The starting design is an antibody Fv, modeled against a bacterial pyrimidine/purine nucleoside phosphorylase.

Target sequence: MSEPTSTYANVTLDPRANVYFDGKCVSHNFHLADGTRKSAGVILPATLNFGTVAPEVMELHSGACRVRLAGGEDWTSYGAGDSFSVPGDSSFDIEVTEAVSYVCHYG

Starting design: VH: EVKLEESGGGLVQPGGSMKLSCVASGFKVNKYNINWVRQSPEKGLEWVAEIASENYQEGTHYAESVKGRFTISRDDSKSSVYLQMNNLRPEDTGIYYCTRSADPQATYWGQGTLVTVSA VL: DIVLTQSPASLAVSLGQRATISCRASESLDFVGKSYLNWFQQKPGQPPKLLIYSAKSRASGVPARFSGSGSGTDFSLNIHPMEEDDIAMYFCQQMLSAFKTFGGGTKLEIK

In silico complex, binder last:
């Protein structure tokens, strides 16, 4: 078996949650030892729009959704083990059918 | 049709203040990231500030050269974005554009407004 | 801040020939398999216009004679065949960080 890993040891976790869309998405920021910021969160079943400033990669660990990037018409389905990239200064629509757990990586 | 129109530029002395306006039409200004970019013969194009769409937390960012002196803001009811510029310096002289960049296949720029900081 | 260095500062190219403009970044613009570099065209008296995003992708309505290449720290904009309409300034821009920096520009003329 390959060793998929999403375990983060010895991080600085911000205990204050980021709460979006009346609780439909909740996340926490954390920092690696080298100062790299990431966030981990959950998106509940809903159709939502998220904006970006720096580029982001959404790494999915559970659930099911489809995503449409700004400027495009096509929806792409994603689930556990998948990831998708979003440009900076942009946005994406996400339709979640089964609650998604994720880690967000920032450029 | 998407349009951005800047206004409020002019001549100002060093240390003075000025407020630029960017009026948007053809889209909801709160749904997109809006940036100010300035251009001068000496420095070329230089990003100044950004106000992010409403769906992004902590949505303002500034170039180091203007941080603490400039403030970007948005009034959704007037379809406008503003740049308040305080403690102006000669190096702030240039044409100031507002831009929209939420579609990686296209960006939109206004025609710009000239700011001249000179004694 | 990421510094972008364009070369040459000025370039004259015969109609129908190839123009090549380079942009070098002080650090890699790659993030998870993508390069976050844009190219803009600016004609006199006009604001800049996006030509290329993500190093290689043409923006909407941009003719196929414009192409971008490169990754990491080294990028190029190619214009082939050169047409009179292509006389302009060209700027690269990085979008890897919130602090979006531009190159110094390249003036492109007909020889």
């Amino acid at each position: 078996m390959s060793e998929p890993t999403s375990t983060y040891a010895n991080v600085t976790l911000d205990p204050r949650a980021n709460v979006y869309f009346d609780g439909k998405c909740v996340s926490h920021n954390f920092h690696l030892a080298d100062g790299t910021r990431k966030s981990a969160g959950v998106i509940l079943p809903a159709t939502l729009n998220f904006g970006t400033v720096a580029p982001e990669v959404m790494e999915l660990h559970s659930g099911a959704c489809r995503v449409r990037l700004a400027g495009g018409e096509d929806w792409t389905s994603y689930g556990a083990g998948d990831s998708f990239s979003v440009p900076g200064d942009s946005s994406f629509d996400i339709e979640v059918t089964e609650a998604v757990s994720y880690v967000c990586h920032y450029g | 049709e998407v349009k951005l129109e800047e206004s409020g530029g002019g001549l100002v002395q060093p240390g003075g203040s000025m407020k630029l306006s960017c009026v948007a039409s053809g889209f909801k200004v709160n749904k997109y990231n809006i940036n100010w970019v300035r251009q001068s013969p000496e420095k070329g194009l230089e990003w100044v500030a950004e106000i992010a769409s409403e769906n992004y937390q902590e949505g303002t960012h500034y170039a180091e050269s203007v941080k603490g002196r400039f403030t970007i803001s948005r009034d959704d009811s007037k379809s406008s974005v503003y740049l308040q510029m305080n403690n102006l310096r000669p190096e702030d002289t240039g044409i100031y554009y507002c831009t929209r960049s939420a579609d990686p296949q296209a960006t939109y720029w206004g025609q710009g407004t000239l700011v001249t900081v000179s004694a | 801040d990421i510094v972008l260095t364009q070369s040459p500062a000025s370039l004259a190219v015969s109609l129908g020939q190839r123009a090549t403009i380079s942009c070098r970044a002080s650090e890699s613009l790659d993030f998870v398999g993508k390069s976050y570099l844009n190219w803009f065209q600016q004609k006199p008296g006009q604001p800049p216009k996006l030509l290329i995003y993500s190093a290689k992708s043409r923006a909407s309505g941009v003719p196929a004679r414009f192409s971008g290449s490169g990754s990491g720290t080294d990028f190029s904009l190619n214009i082939h065949p050169m047409e009179e309409d292509d006389i302009a300034m060209y700027f690269c821009q990085q979008m890897l960080s919130a602090f979006k920096t531009f190159g110094g520009g390249t003036k492109l003329e007909i020889k």

Binder residues are marked VH or VL, and all others belong to the target; numbering is sequential along each chain. All structures and effects on binding are computed estimates, untested by experiment.

The Fv gathers around the target's Asp89, which hydrogen-bonds with VH Asn33, VH Asn35 and the backbone of VH Ala102, and forms a salt bridge with VL Lys100. On one side, CDR-H2 lies along Tyr20, Phe21, Asn49, Thr52 and Val53. On the other, CDR-L1 covers Pro55 to Val57 and His105 to Gly107. This design is the first running best.

## Design 1: VH 55, VH 104 and VL 32

Introducing VH Asn55→Leu, VH Pro104→Val and VL Val32→Leu greatly decreases predicted affinity. Originally, VH Asn55 hydrogen-bonds to Asn49 and rests on Phe21, VH Pro104 lies against Pro87, and VL Val32 meets Val57. The variant has no reliable pose. Lost hydrogen bonding or a looser CDR-H3 could contribute, but no single swap can be blamed.

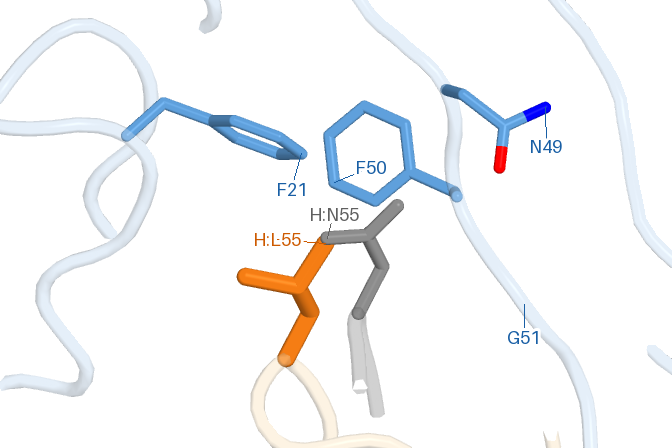
VH Asn55→Leu beside Phe21, Asn49, Phe50 and Gly51, with the old side chain gray, the new one orange and target residues blue. Dashes in these pictures mark polar contacts in a single prediction; the text follows the consensus of the predictions, so the two can differ.

## Design 2: VH 102

Under VH Ala102→Glu, the modeled interface becomes weaker. The alanine's backbone hydrogen-bonds with Asp89 and Ser90, whereas the glutamate variant cannot be placed with confidence. A long, acidic side chain is probably hard to accommodate so near Asp89.

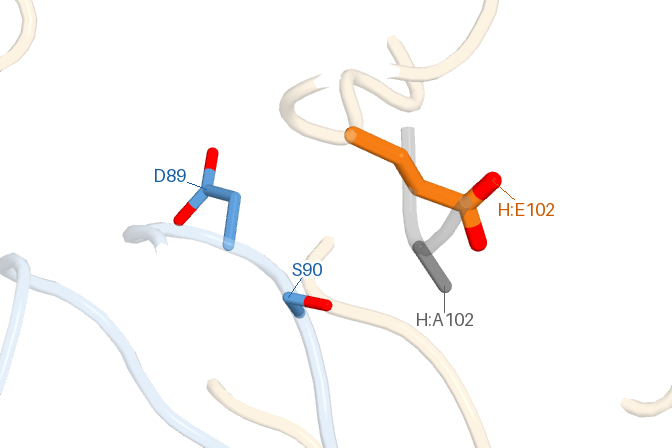
VH Ala102→Glu with the target's Asp89 and Ser90.

## Design 3: VH 53

Consider VH Ser53→Asn. Relative to the running best, predicted affinity is neither raised nor lowered. Serine only grazes Gly51; asparagine settles against it and hydrogen-bonds to Asn49. The new bond may merely repay the cost of taking these polar groups out of water, and the swap is not kept.

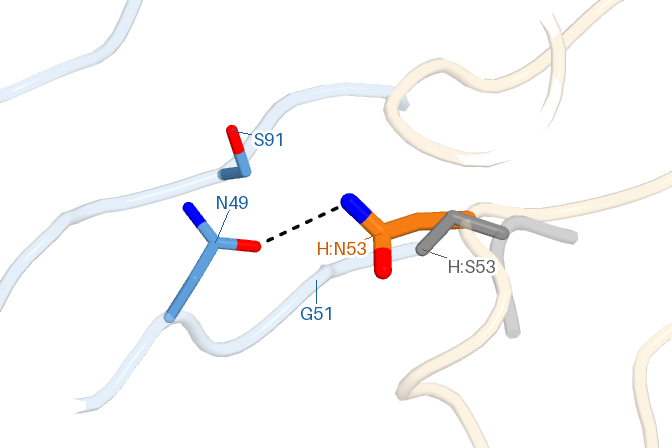
VH Ser53→Asn with the target's Asn49, Gly51 and Ser91.

## Design 4: VH 53, VH 57 and VH 102

Taken together, VH Ser53→Ile, VH Gln57→Ser and VH Ala102→Gly give a variant expected to bind about as tightly as the running best. Isoleucine makes fuller contact with Gly51, serine still meets Tyr20, and glycine preserves the backbone bonds to Asp89 and Ser90. Nearby, VH Asn55 loses a hydrogen bond to Asn49. Gains and losses may cancel, and the starting design stands.

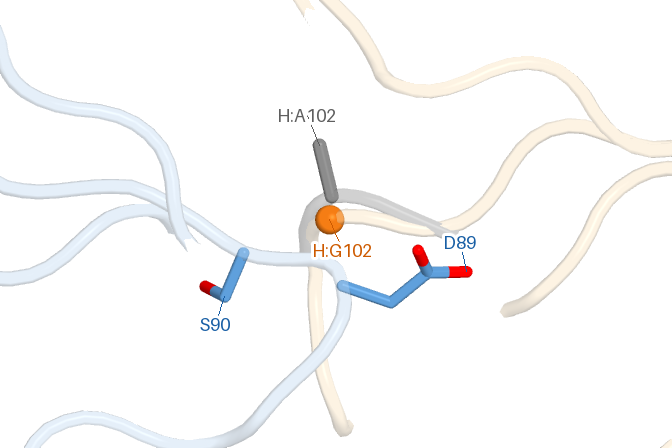
VH Ala102→Gly with the target's Asp89 and Ser90.

## Design 5: VL 32

For VL Val32→Gly, the predicted binding verdict is favorable. Valine's contact with Val57 gives way to a hydrogen bond from the glycine backbone to Ser85. VL Tyr36 also reaches Pro87 and VH Gln105 bonds to the Gly71 backbone, although VL Leu96 leaves Gly107. Removing the side chain plausibly lets CDR-L1 settle closer to the target. This becomes the running best.

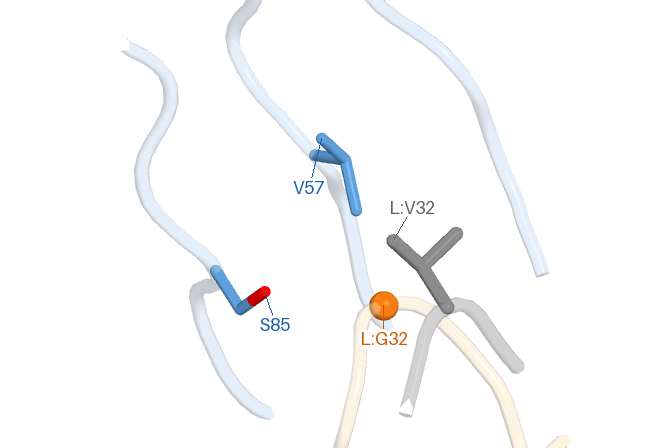
VL Val32→Gly with the target's Val57 and Ser85.

## Design 6: VH 57

If VH Gln57→Arg goes ahead, the running best is predicted to be matched as a binder. In the current pose, glutamine lies against Asn18 and Tyr20 and hydrogen-bonds to both. Arginine keeps the packing but bonds only to Asn18, while VL Leu96 regains Gly107. The added charge brings no evident benefit, so glutamine stays.

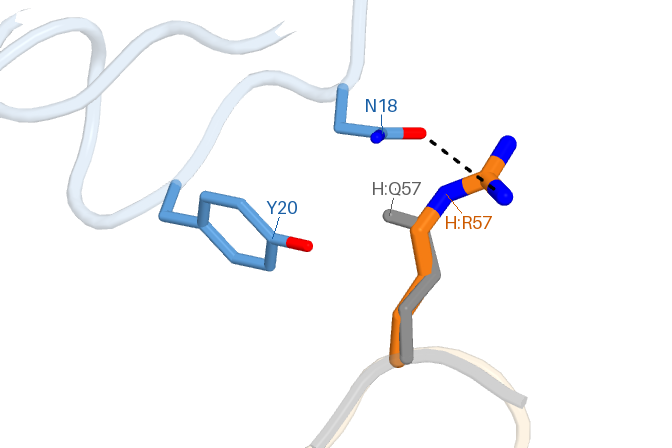
VH Gln57→Arg with the target's Asn18 and Tyr20.

## Design 7: VH 56

Introducing VH Tyr56→Arg decreases the computed affinity. The tyrosine rests on Thr52 and Val53; arginine gives up that contact and brings its positive charge near the target's Arg37. VH Asn33 also stops packing against Asp89. Repulsion combined with lost nonpolar contact is the likely cause.

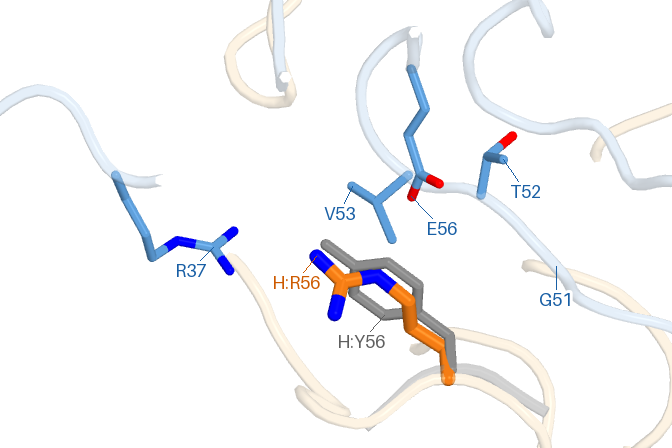
VH Tyr56→Arg with the target's Arg37, Thr52 and Val53.

## Design 8: VH 55, VH 56 and VL 36

Under VH Asn55→Ser, VH Tyr56→Pro and VL Tyr36→Trp, the modeled interface becomes stronger. Serine retains the hydrogen bond to the Asn49 backbone and trades the bond to its side chain for a backbone pairing with Gly51. Where tyrosine lay on Thr52 and Val53, proline nestles against Tyr20, Phe21 and Phe50, an aromatic patch well suited to its nonpolar ring. Tryptophan covers Pro55 and Pro87, as its predecessor did.

Elsewhere, VL Leu96 returns to Gly107 and VH Gln57 loses its hydrogen bond to Tyr20. CDR-H2 appears to find a better seat, but the swaps cannot be credited separately. All three pass into the new running best.

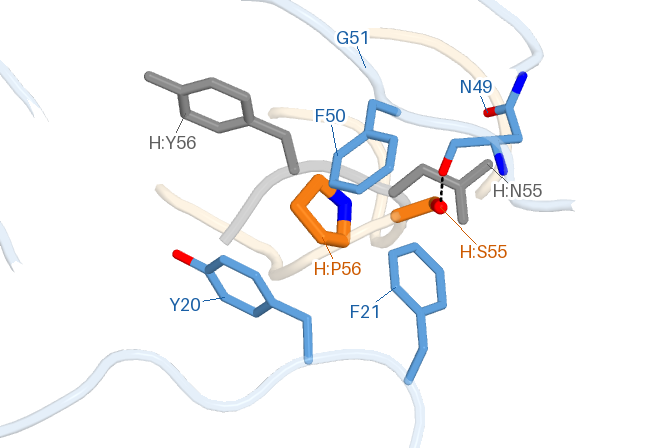
VH Tyr56→Pro and VH Asn55→Ser near Tyr20, Phe21, Asn49, Phe50 and Gly51, with the old binder laid onto the new pose.

## Design 9: VH 57

Consider VH Gln57→Pro. Predicted affinity is lowered relative to the running best. Proline still touches Tyr20, but its neighbors rearrange: VH Ser55 loses its bond to the Asn49 backbone, and VH Pro56 shifts from Phe21 toward Gly51. New contacts from VH Ser55 to Phe21 and VH Glu58 to Val53 do not compensate. Consecutive prolines probably constrain the loop too much.

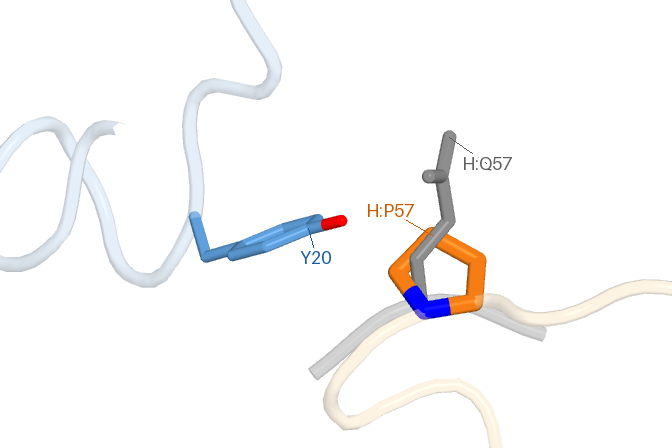
VH Gln57→Pro with the target's Tyr20.

## Design 10: VL 31

Taken alone, the VL Phe31→Lys variant may well bind far less tightly than the running best, the prediction suggests. The phenyl ring lies between the stretches Pro55 to Val57 and His105 to Gly107, contacting both. With lysine, no dependable pose emerges. A flexible, charged chain is presumably a poor substitute for this broad nonpolar anchor.

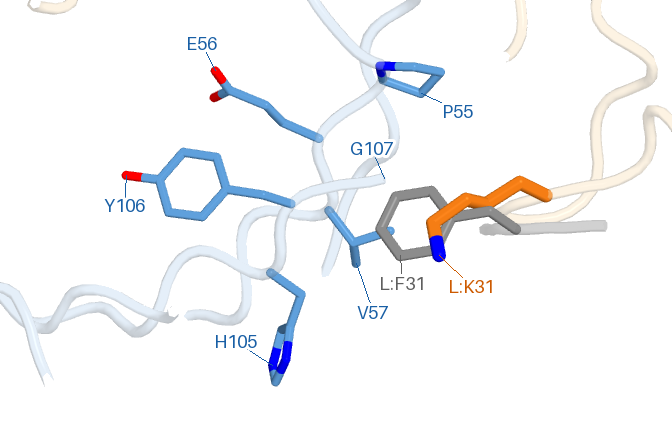
VL Phe31→Lys with the target's Pro55, Glu56, Val57, His105, Tyr106 and Gly107.

## Design 11: VH 101

For VH Ser101→Asp, the computed binding verdict is strongly unfavorable. Serine sits against Asp89, and aspartate in the same place brings two negative charges together. Packing is also lost between VH Asn33 and Asp89, VH Pro56 and Phe21, and VH Gln57 and Tyr20, though VH Ser55 gains Phe21. Repulsion at the center seems to unsettle the wider interface.

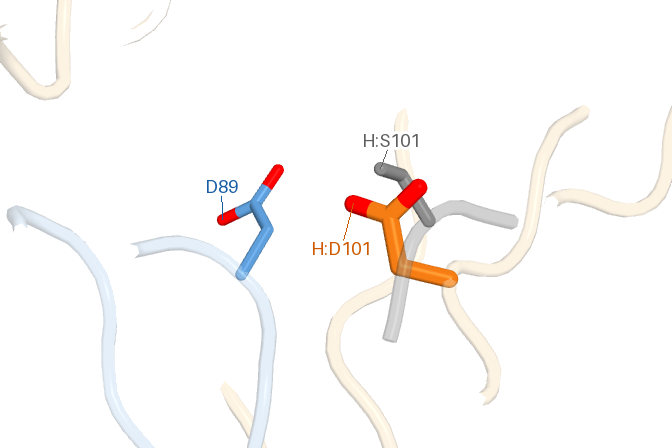
VH Ser101→Asp with the target's Asp89.

## Design 12: VL 96

If VL Leu96→Trp goes ahead, the running best is predicted to remain by far the better binder. Both side chains lie against Gly107, and VH Asp103 gains contact with Gly71, so the contacts do not explain the drop. The bulky indole may be difficult to fit here.

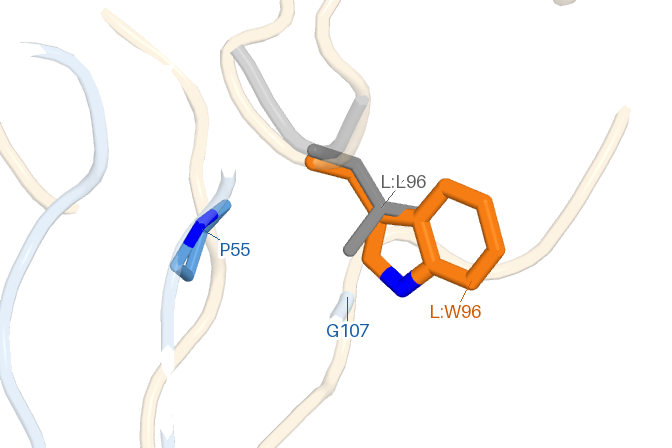
VL Leu96→Trp with the target's Pro55 and Gly107.

## Design 13: VL 96

Introducing VL Leu96→Val increases predicted affinity. Leucine presses on Gly107, whereas valine only brushes Gly107 and Pro55, so added contact is not the explanation. Together with the tryptophan result, this suggests a cramped site where a smaller side chain relieves crowding. Valine is carried forward in the running best.

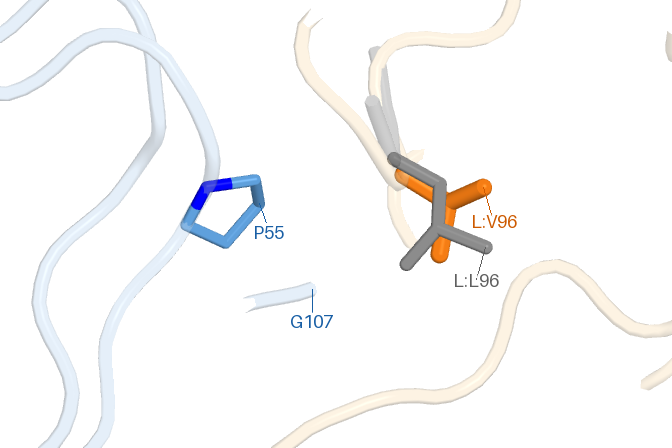
VL Leu96→Val with the target's Pro55 and Gly107.

## Design 14: VH 103

Under VH Asp103→Glu, the modeled interface becomes neither stronger nor weaker. Aspartate skims Ala70, Gly71, Asp89 and Ser90, and the longer glutamate rests on Ala70 and Gly71. The charge is unchanged and this extra contact apparently counts for little, so aspartate is retained.

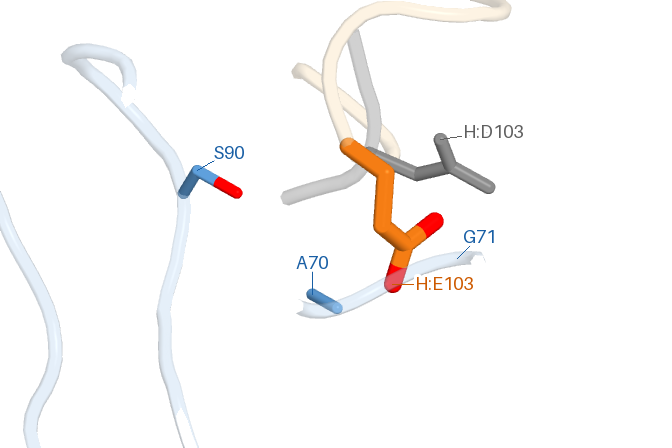
VH Asp103→Glu with the target's Ala70, Gly71 and Ser90.

## Design 15: VL 99

Consider VL Phe99→Thr. Predicted affinity stays level with that of the running best. Although the position belongs to CDR-L3, neither residue makes lasting contact with the target, which probably explains why so different a side chain is tolerated. The swap is set aside.

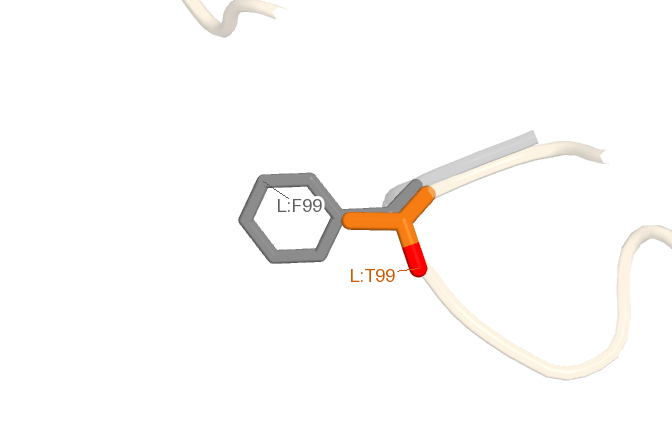
VL Phe99→Thr, with no target residue close enough to be drawn.

## Design 16: VH 101

Taken alone, the VH Ser101→Ala variant is expected to bind about as tightly as the running best. Serine now touches Asp89 only lightly; alanine packs against it, and VH Asp103 meets Gly71. The hydroxyl seems dispensable, and the contrast with aspartate suggests that being small and uncharged matters more. Serine stays.

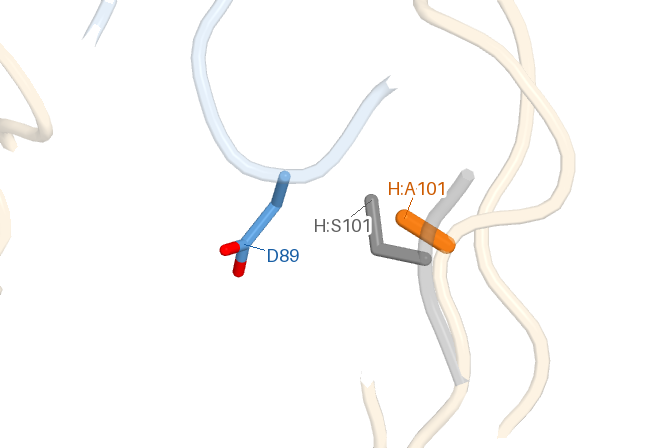
VH Ser101→Ala with the target's Asp89.

## Design 17: VH 53, VL 95 and VL 100

For VH Ser53→Asn, VL Met95→Ser and VL Lys100→Arg together, the predicted binding verdict is strongly unfavorable. Asparagine again engages Asn49 and Gly51. Serine abandons methionine's contact with Asp89 and just grazes Pro55, while arginine bonds to the Val53 backbone instead of forming lysine's salt bridge with Asp89. Since the VH swap was neutral on an earlier background, suspicion falls on the VL pair, which strips Asp89 of partners, though neither swap is isolated.

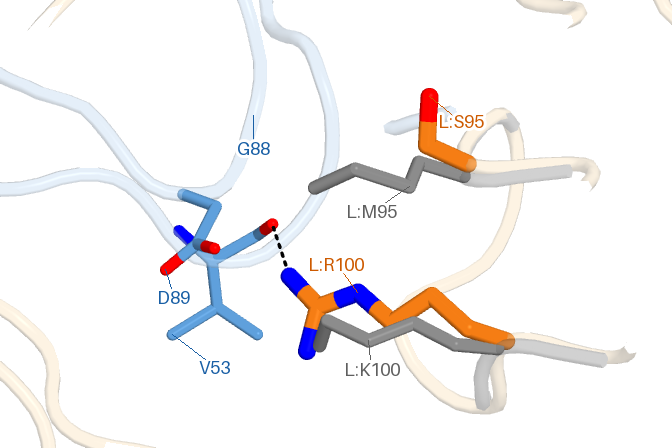
VL Lys100→Arg and VL Met95→Ser with the target's Val53, Gly88 and Asp89.

## The overall best and what the target wants

The overall best is design 13, which carries VH Asn55→Ser, VH Tyr56→Pro, VL Val32→Gly, VL Tyr36→Trp and VL Leu96→Val. It is predicted to bind far better than the starting design, and its interface is modeled with confidence.

Final design: VH: EVKLEESGGGLVQPGGSMKLSCVASGFKVNKYNINWVRQSPEKGLEWVAEIASESPQEGTHYAESVKGRFTISRDDSKSSVYLQMNNLRPEDTGIYYCTRSADPQATYWGQGTLVTVSA VL: DIVLTQSPASLAVSLGQRATISCRASESLDFGGKSWLNWFQQKPGQPPKLLIYSAKSRASGVPARFSGSGSGTDFSLNIHPMEEDDIAMYFCQQMVSAFKTFGGGTKLEIK

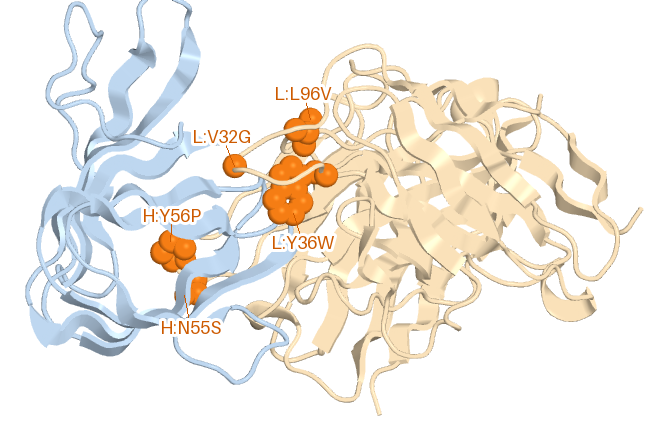
The whole final complex, with the target pale blue, the binder pale orange and side chains that differ from the start as orange spheres.

The predictions favor a binder that surrounds Asp89 with complementary partners: amides at VH 33 and 35, the backbone of VH 102, methionine at VL 95 and a lysine salt bridge from VL 100. VH 101 and 102 are best kept small and uncharged. Although VH Glu50 already lies near Asp89, adding an acid at either position is disfavored.

On one flank, the models favor an aromatic anchor at VL 31, glycine at VL 32 with its backbone reaching Ser85, and a compact side chain at VL 96. On the other, they favor serine at VH 55 along Asn49 and Gly51 and proline at VH 56 against the aromatic patch, a pair supported only in combination with tryptophan at VL 36. VH 53, VH 103 and VL 99 appear more forgiving. Beyond extra acid near Asp89, the predictions argue against lysine at VL 31, arginine at VH 56, a second proline at VH 57 and bulk at VL 96.